# Reading an antibody interface on a DUF1918 domain, mutation by mutation

The surface covered here is a patch of strands and loops where arginines sit beside small greasy side chains, with acidic residues at one edge. It belongs to a DUF1918 domain-containing protein from Actinomycetota, and the binder is an antibody Fv, a VH paired with a VL. Every structure and every binding outcome below is a computed prediction from modelled complexes, not a measurement.

Target sequence: MEIGTRVEVRNNFDHEWARGFEVIEVDMVSEEPAYRVKRTADGRPLPVWFTEDSIREERRGRGMWWV

Starting design: VH: EVQLVQSGAEVKKPGSSVKVSCKASGYTFSDYDINWVRQAPGQGLEWMGEIMPVLGIPFYAQKFQGRVTITADKSTSTAYMELSSLRSEDTAVYYCARSEFEEDGPHGFDYWGQGTTVTVSS VL: DIQMTQSPSSLSASVGDRVTITCRISENIGNNLAWYQQKPGKAPKLLIYAADNLEDGVPSRFSGSGSGTDFTLTISSLQPEDFATYYCQHQYGDEYTFGQGTKLEIK

In silico complex, binder last:
Amino acid sequence: MEIGTRVEVRNNFDHEWARGFEVIEVDMVSEEPAYRVKRTADGRPLPVWFTEDSIREERRGRGMWWV
Amino acid sequence: EVQLVQSGAEVKKPGSSVKVSCKASGYTFSDYDINWVRQAPGQGLEWMGEIMPVLGIPFYAQKFQGRVTITADKSTSTAYMELSSLRSEDTAVYYCARSEFEEDGPHGFDYWGQGTTVTVSS
Amino acid sequence: DIQMTQSPSSLSASVGDRVTITCRISENIGNNLAWYQQKPGKAPKLLIYAADNLEDGVPSRFSGSGSGTDFTLTISSLQPEDFATYYCQHQYGDEYTFGQGTKLEIK
Repeated sequence: MEIGTRVEVRNNFDHEWARGFEVIEVDMVSEEPAYRVKRTADGRPLPVWFTEDSIREERRGRGMWWV
Repeated sequence: EVQLVQSGAEVKKPGSSVKVSCKASGYTFSDYDINWVRQAPGQGLEWMGEIMPVLGIPFYAQKFQGRVTITADKSTSTAYMELSSLRSEDTAVYYCARSEFEEDGPHGFDYWGQGTTVTVSS
Repeated sequence: DIQMTQSPSSLSASVGDRVTITCRISENIGNNLAWYQQKPGKAPKLLIYAADNLEDGVPSRFSGSGSGTDFTLTISSLQPEDFATYYCQHQYGDEYTFGQGTKLEIK
């Protein structure tokens, strides 16, 4: 998953997914990618890193895309 | 009908802490952020921070970093703001306010609590 | 740090006047600006969001304009109930900052 990809993220507590984020940083330390994201609505970076199991590409219906 | 109901007024001594609650009703709590804004007597509005209840992630204004803790309890639809190491200049009305974020950007703070007066005096 | 300058700090006007209040921001924030009205002893009330969108239930005499760094709130025909303090607020970047306010007094 690369910088600029639109994503959903989840917390590690109840695993509820949140929409409206974009990847701004990828770190490949220890062979697994970790991601930082920003909220697209206001551009605010989140202060935490997400592992692959807590991030996924955001889609709208039939491969529709946020445009 | 959307409501944000805050806890009652507090009188505190310098050096202590205060924790203000904001109970939300009339909407899905985790779909919106809760912001905290204060207003000292005769002064303007000052944003302190917010929380994203869906993720449990708070954001703090740099001025309050280290003194403010913002939390949310999704099971009770309640947000909390705790301010520590209180000083006389922390005397203010403290508001909670709801905000929404859409693809086209932020949509302002559309609903506000009634305010909680915190007085810090020796 | 994003700086906001709201002007004027205070202003007196008569019923029926057209009033403008400006907000200038130190960097381009697109349209991420809101306007609020606050009456004494009350919580602020959202008037305008995203620079020029009128919040539901707000009278049409209120309008917002501008983008980037310069924004304006206009009241086209001032009414007695418009006596209040008005705040701009940006909702961009790391912090949401309010302007210092404009106190509007009715002559």

Residues are numbered sequentially along each chain. In the starting model, VH Asp33 and Glu50 form salt bridges with target Arg39, and Glu50 also reaches target Arg44. VH Met52, Leu55, Ile57 and Phe59 cover target Val9, Ala18, Phe21, Leu46 and Pro47. VH Lys74 pairs with target Asp14 and Glu16, while VL Gly93, Asp94 and Tyr96 meet target Arg44. Each variant below is compared with the best design so far.

## VH V54I and VH F101L

VH Val54 packs against target Glu16 and Ala18, and its backbone hydrogen-bonds target Asn11. VH Phe101 lies across target Arg39, Ala41 and Asp42. What follows from a slightly larger side chain at 54 and a smaller, non-aromatic one at 101?

The pair is expected to help, and both mutations are carried forward. Yet Ile54 keeps only Ala18 and the Asn11 hydrogen bond, and Leu101 keeps only Arg39. VH Met52 now also packs on Arg39, but the contacts don't really explain the gain, nor show which mutation matters.

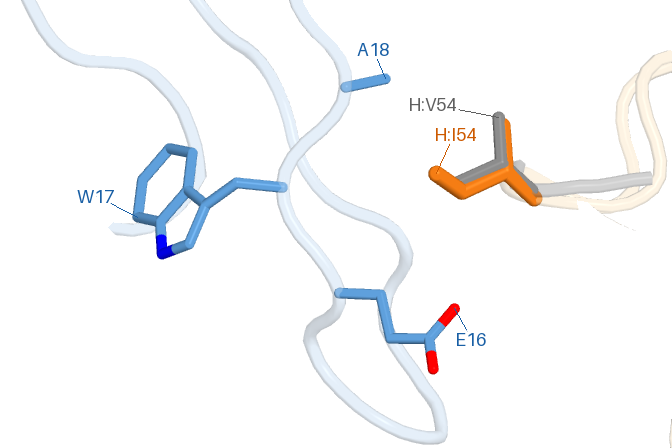
VH V54I near target Glu16, Trp17 and Ala18, with the old side chain gray, the new one orange and the target blue. Here and below, any dashes link polar atoms that lie close in one sampled model; only those that persist from model to model count as bonds in the text.

## VL D94E

VL Asp94 lies at the edge of the interface, lightly touching target Arg44 and Pro45. Does one more carbon, with the same negative charge, change anything?

The predicted effect is neutral, so Asp94 stays. Glu94 makes the same light contacts. Keeping the charge in a loosely held spot probably leaves little to gain or lose.

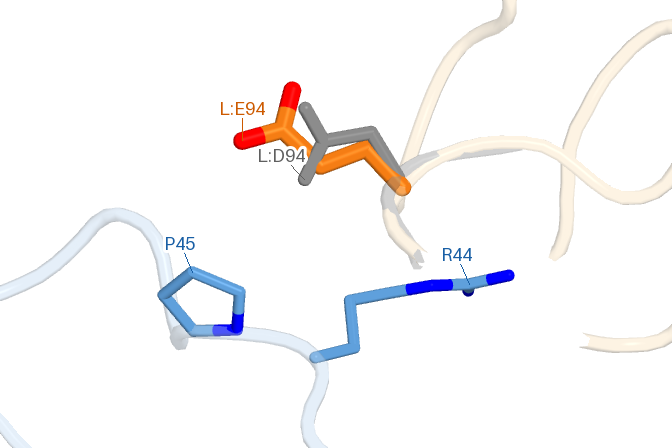
VL D94E beside target Arg44 and Pro45.

## VH M52E and VH I54V

VH Met52 packs on target Phe21 and Arg39; VH Ile54 packs on target Ala18 and holds Asn11 through its backbone. How does the interface take a charge at 52 and a return to valine at 54?

This variant is predicted to destabilize the complex severely, and neither mutation is kept. The model no longer settles on a trustworthy arrangement, so no new contacts can be read. Since the starting design carried Val54 without such a collapse, the likelier culprit is Glu52, whose charge suits the aromatic Phe21 poorly.

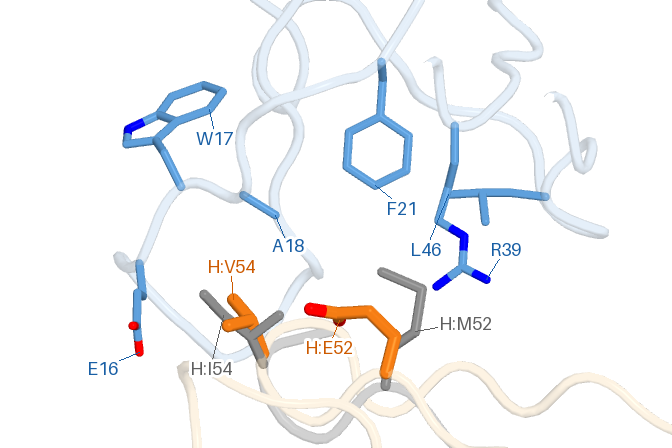
VH M52E and VH I54V near target Glu16, Trp17, Ala18, Phe21, Arg39 and Leu46.

## VH F59L and VH L101Q

VH Phe59 packs on target Arg44, Leu46 and Pro47, and VH Leu101 on target Arg39. Can a smaller greasy residue and a polar one do these jobs?

Predicted affinity decreases, and the best design so far is unchanged. Leu59 loses Leu46, while Gln101 still packs on Arg39. VH Met52 shifts from Phe21 to Leu46. A smaller side chain at 59 may cover less of the greasy surface, though the two mutations cannot be separated.

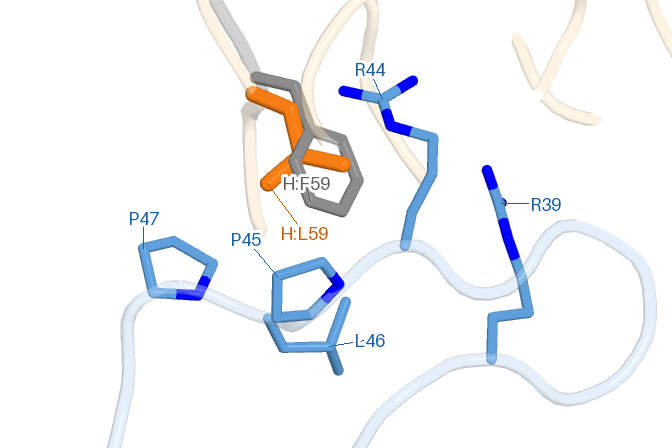
VH F59L near target Arg39, Arg44, Pro45, Leu46 and Pro47.

## VH G105I and VH P106V

These neighbours in the third VH loop make only light contact, Gly105 with target Ala41 and Pro106 with target Ala41 and Asp42. What do two branched, greasy side chains do here?

The modelled interface improves, and both mutations join the best design so far. Val106 now packs on Ala41 and Asp42, while Ile105 still only grazes Ala41. Nearby, VH Asp104 gains a salt bridge with target Arg6 and a hydrogen bond to Thr40, and the side chain of VL Asn32 hydrogen-bonds the backbone of Ala41. The fuller packing by Val106 may contribute, but the share of each mutation is unknown.

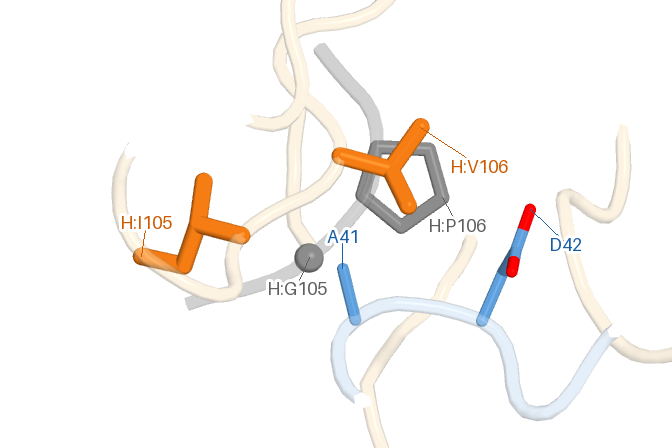
VH G105I and VH P106V beside target Ala41 and Asp42.

## VH D104G and VL Y96L

VH Asp104 holds target Arg6 and Thr40. VL Tyr96 hydrogen-bonds target Arg39 and Asp42 and packs on Asp42 and Arg44. What remains if both lose their polar groups?

The predicted effect is strongly negative, and both mutations are dropped. Gly104 only brushes Thr40 and Ala41, and Leu96 only brushes Arg44. VH Glu103 picks up Arg6, but VH Trp47 loses its packing on Arg44. Leucine cannot replace tyrosine's hydrogen bonds, which may account for part of the damage; the pairing hides how much.

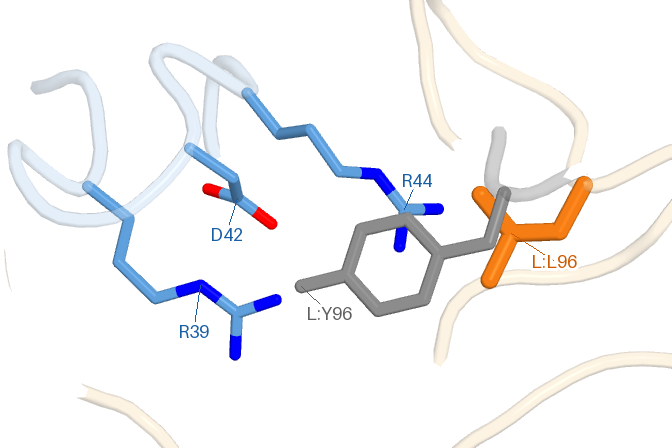
VL Y96L near target Arg39, Asp42 and Arg44.

## VH G56D

VH Gly56 sits in the second VH loop without any steady contact to the target. Is there something to be had from an acidic side chain here?

The mutation is predicted to stabilize the complex, and Asp56 is carried forward. Its only new contact is a light touch on target Asn11. That is too little to explain the improvement, so the cause stays open.

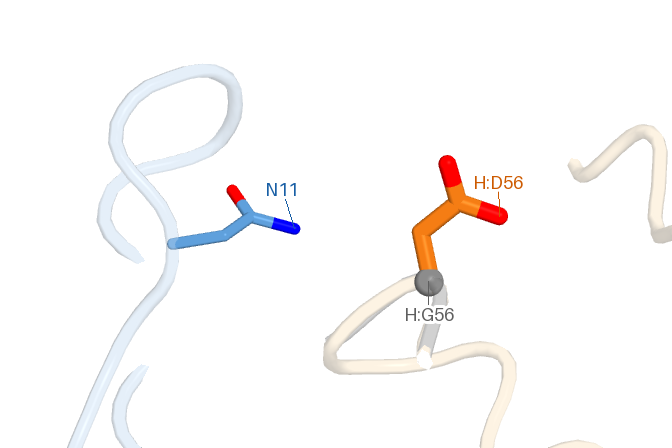
VH G56D beside target Asn11.

## VH S30T

VH Ser30, in the first VH loop, just reaches target Glu16. Does an added methyl group matter?

No real change is expected, and Ser30 stays. Thr30 touches Glu16 as lightly as before, and VH Phe59 additionally packs on Pro47. So small a change at the rim plausibly counts for little.

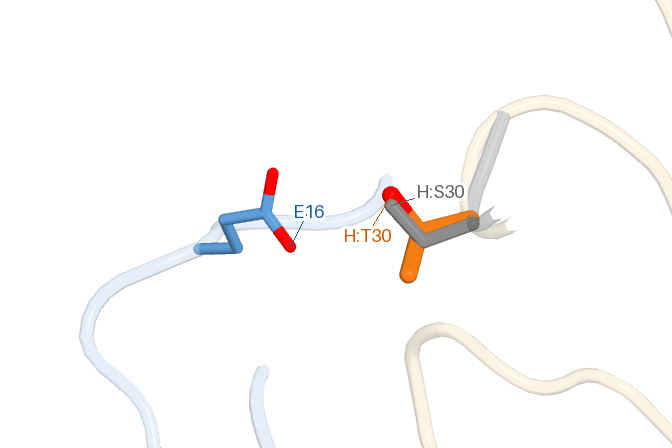
VH S30T beside target Glu16.

## VH L55E

VH Leu55 packs on target Val9, Arg10, Ala18 and Phe21, with its backbone hydrogen-bonded to Asn11. Could a glutamate here exploit the nearby arginine?

The complex is predicted to be heavily destabilized, and Leu55 is kept. No dependable pose emerges, so there are no new contacts to describe. The likely reason is that a charged side chain is a poor match for Val9, Ala18 and Phe21, whatever Arg10 might offer.

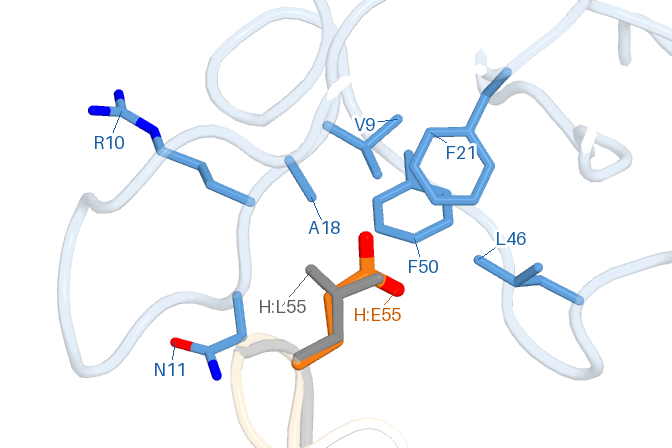
VH L55E laid onto the earlier design's pose, with target Val9, Arg10, Asn11, Ala18, Phe21, Leu46 and Phe50.

## VH F59W

In the best design so far, VH Phe59 packs on target Arg44 and Leu46. If an aromatic ring works here, how about a bigger one?

The variant is expected to hurt, and Phe59 remains. Trp59 keeps Arg44 and gains Pro47 but gives up Leu46. Its neighbours shift too: VH Met52 trades Phe21 for Leu46, VH Ile57 loses Leu46, and VL Tyr96 no longer packs on Arg44. Tryptophan's extra bulk may disturb the surrounding fit.

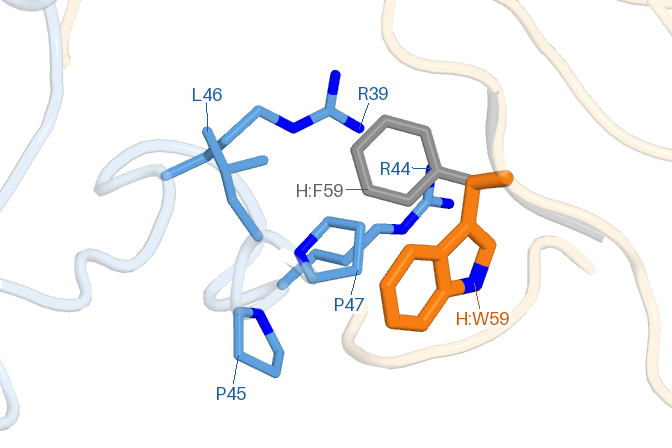
VH F59W near target Arg39, Arg44, Pro45, Leu46 and Pro47.

## VH L55I and VL D94V

VH Leu55 still covers target Val9, Arg10, Ala18 and Phe21, and the backbone of VL Asp94 hydrogen-bonds target Arg44. What if 55 stays greasy but branches differently, while 94 loses its charge?

The modelled interface deteriorates, so neither mutation is adopted. Ile55 keeps Val9 and Arg10 but loses Ala18, Phe21 and the Asn11 hydrogen bond. Val94 keeps its backbone bond. The contacts point towards the changed shape at 55, though the loss of charge at 94 cannot be excluded.

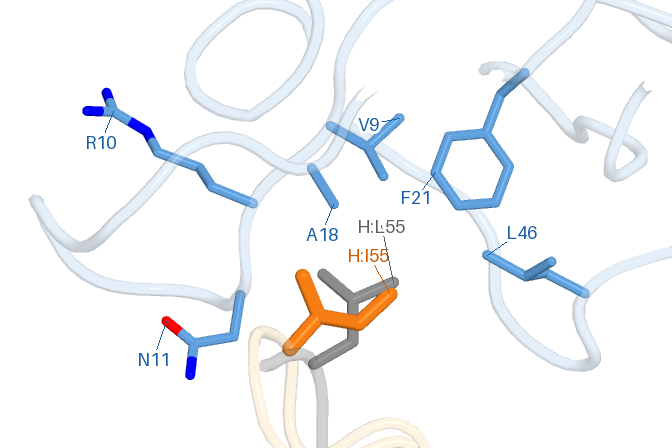
VH L55I near target Val9, Arg10, Asn11, Ala18, Phe21 and Leu46.

## VH I54V and VL D94P

VH Ile54 packs on target Glu16 and Ala18; VL Asp94 offers its backbone to target Arg44. Does trimming one and stiffening the other make a difference?

Predicted affinity holds steady, and the best design so far stands. Val54 packs on the same two residues, and Pro94 keeps the backbone hydrogen bond. With the contacts preserved, a flat result is unsurprising, although two small opposing effects could also cancel.

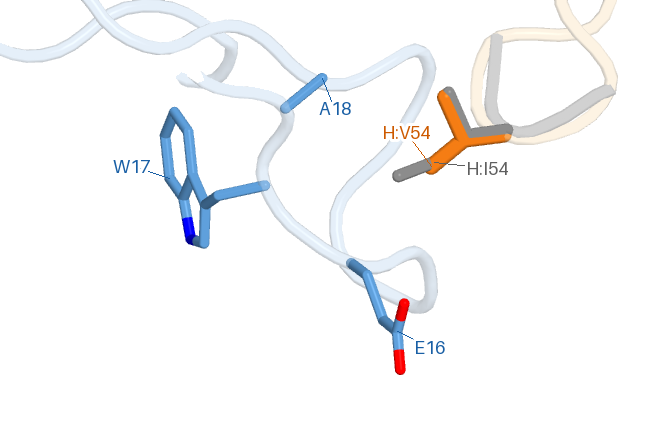
VH I54V near target Glu16, Trp17 and Ala18.

## VH S30T and VH D104M

S30T returns, now beside a change at VH Asp104, which holds target Arg6 by a salt bridge and Thr40 by a hydrogen bond. How much do those two polar contacts matter?

The predicted effect is again close to nil, and neither mutation is taken up. Met104 only skims Arg6, Thr40 and Ala41. As S30T alone was also neutral, the salt bridge seems to add little that methionine cannot make up for. Why is not clear from the contacts.

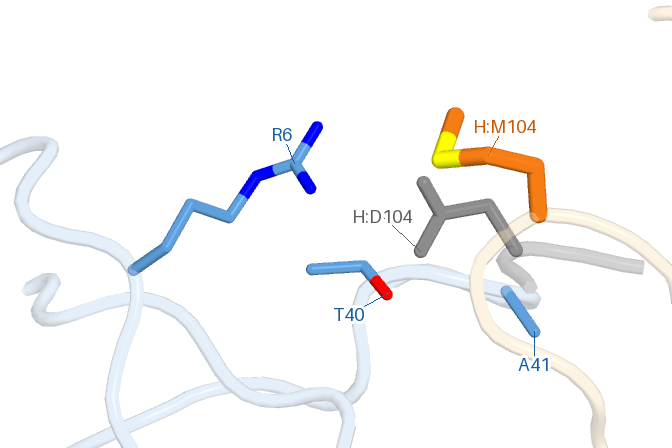
VH D104M near target Arg6, Thr40 and Ala41.

## VH S99L and VL D94Y

VH Ser99 has no steady contact with the target, and VL Asp94 bonds target Arg44 through its backbone. Can two larger side chains find new surface?

Overall, the complex is predicted to be neither stabilized nor destabilized, and both positions stay as they were. Tyr94 packs on Pro45 but loses the Arg44 bond, and Leu99 lightly touches Arg39. VL Tyr96 also loses its hydrogen bond to Arg39. Gains and losses may roughly offset each other.

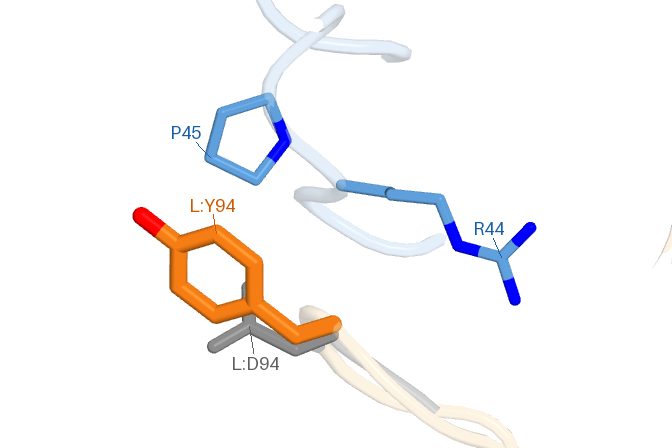
VL D94Y beside target Arg44 and Pro45.

## VH E50Q and VH D104L

VH Glu50 forms salt bridges with target Arg39 and Arg44, and VH Asp104 with Arg6. What happens when both negative charges go?

A large drop in affinity is predicted, and both acids are retained. Gln50 still hydrogen-bonds both arginines, but without a charge; Leu104 merely grazes Thr40 and Ala41. Losing the negative charge between two arginines is a likely cause, especially as D104M was tolerated, but leucine at 104 may share the blame.

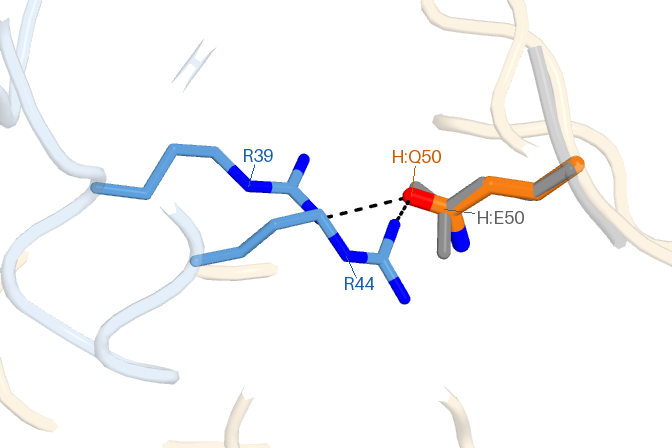
VH E50Q beside target Arg39 and Arg44.

## VH I57Y and VH F59M

VH Ile57 packs on target Leu46 and Pro47, next to VH Phe59 on Arg44 and Leu46. Would a larger aromatic at 57 and a flexible, greasy chain at 59 serve as well?

The variant is expected to hurt badly, and it is set aside. Tyr57 moves to Val48 and Phe50, leaving Leu46 and Pro47, while Met59 keeps both of Phe59's contacts. Tyrosine may be too large for Ile57's place, but the loss of the ring at 59 could matter as well.

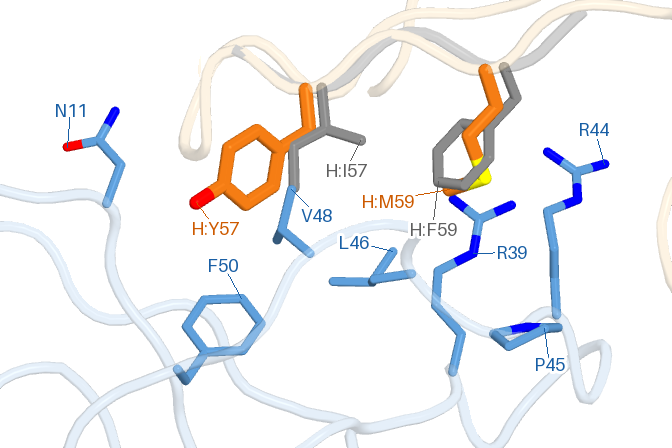
VH I57Y and VH F59M near target Asn11, Arg39, Arg44, Pro45, Leu46, Val48 and Phe50.

## VH F59E and VH D104Y

VH Phe59 touches both a positive residue, target Arg44, and a greasy one, Leu46. VH Asp104 pairs with Arg6. Could glutamate at 59 profit from Arg44 while tyrosine takes over at 104?

The modelled interface deteriorates sharply, so Phe59 and Asp104 stay. Glu59 packs on Arg44 without a salt bridge and loses Leu46. Tyr104 hydrogen-bonds Arg6 and packs on Thr40. A charged group suits Leu46 poorly, which is one plausible reason, though the pair cannot be untangled.

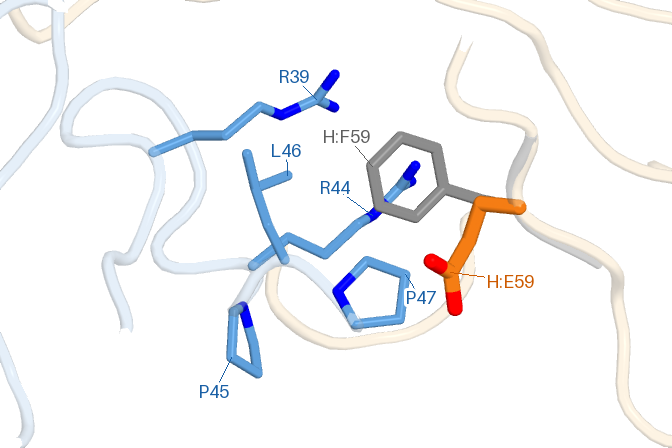
VH F59E near target Arg39, Arg44, Pro45, Leu46 and Pro47.

## VH I57S and VL D94G

VH Ile57 still packs on target Leu46 and Pro47, and VL Asp94 still holds Arg44 through its backbone. What do a small polar residue and a bare glycine change?

Predicted affinity decreases, and neither mutation is kept. Ser57 has no steady contact with the target, while Gly94 keeps the backbone bond. VH Phe59 loses Leu46, and VL Gly93 loses its bond to Arg44. Serine is probably too small and polar to cover this greasy spot, though D94G may contribute.

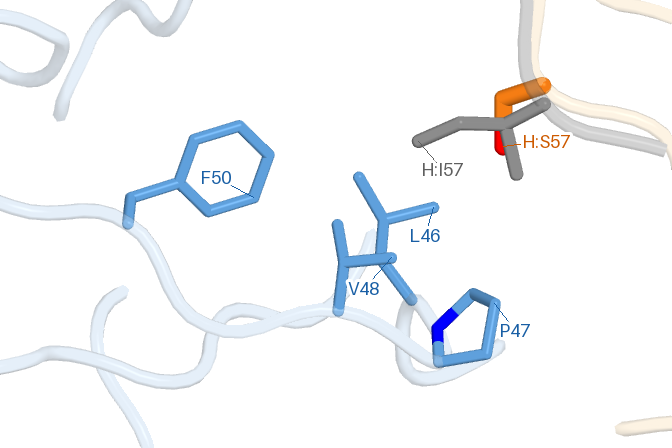
VH I57S near target Leu46, Pro47, Val48 and Phe50.

## The best design overall

The best design carries V54I, G56D, F101L, G105I and P106V, all in VH; its VL is unchanged. It is predicted to bind far better than the starting design, and its modelled interface is confident.

Final design: VH: EVQLVQSGAEVKKPGSSVKVSCKASGYTFSDYDINWVRQAPGQGLEWMGEIMPILDIPFYAQKFQGRVTITADKSTSTAYMELSSLRSEDTAVYYCARSELEEDIVHGFDYWGQGTTVTVSS VL: DIQMTQSPSSLSASVGDRVTITCRISENIGNNLAWYQQKPGKAPKLLIYAADNLEDGVPSRFSGSGSGTDFTLTISSLQPEDFATYYCQHQYGDEYTFGQGTKLEIK

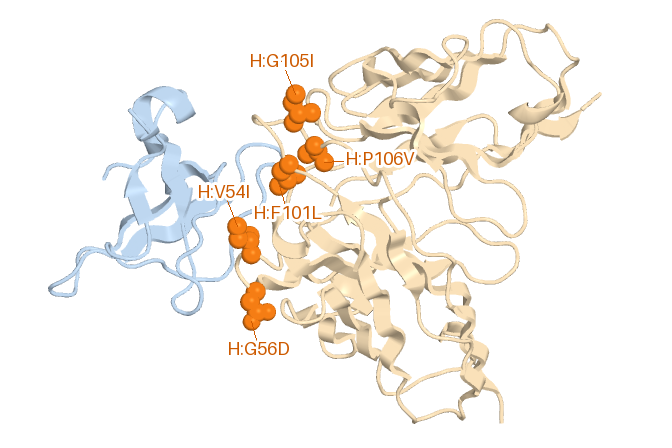
The whole final complex, target pale blue and binder pale orange, with the side chains that differ from the start as orange spheres.

## What this target wants from a binder

The predictions favor a greasy VH centre framed by well-placed charge. At VH 55, leucine is the safest choice: glutamate alone is very costly, and isoleucine appears in a worse pair. VH 59 favors phenylalanine, since tryptophan alone hurts and leucine, methionine and glutamate all occur in losing pairs. VH 57 seems to want a mid-sized greasy residue against target Leu46 and Pro47, and VH 52 an uncharged one near Phe21, though both lessons rest on paired mutations.

Facing target Arg39 and Arg44, a negative charge at VH 50 looks valuable, and VL Tyr96 looks worth keeping; again, neither was changed alone. VH Asp33 and Lys74 make salt bridges that were never tested.

Other positions are more forgiving. Valine or isoleucine seems to serve at VH 54, threonine is neutral at VH 30, and methionine can apparently stand in for Asp104. VL 94 accepts glutamate, while its other replacements give mixed results in pairs. Asp56 and the Ile105 and Val106 pair are predicted to help, the former for no visible reason. Above all, the predictions advise against placing charge on the greasy centre, or swapping its side chains for ones of a different size.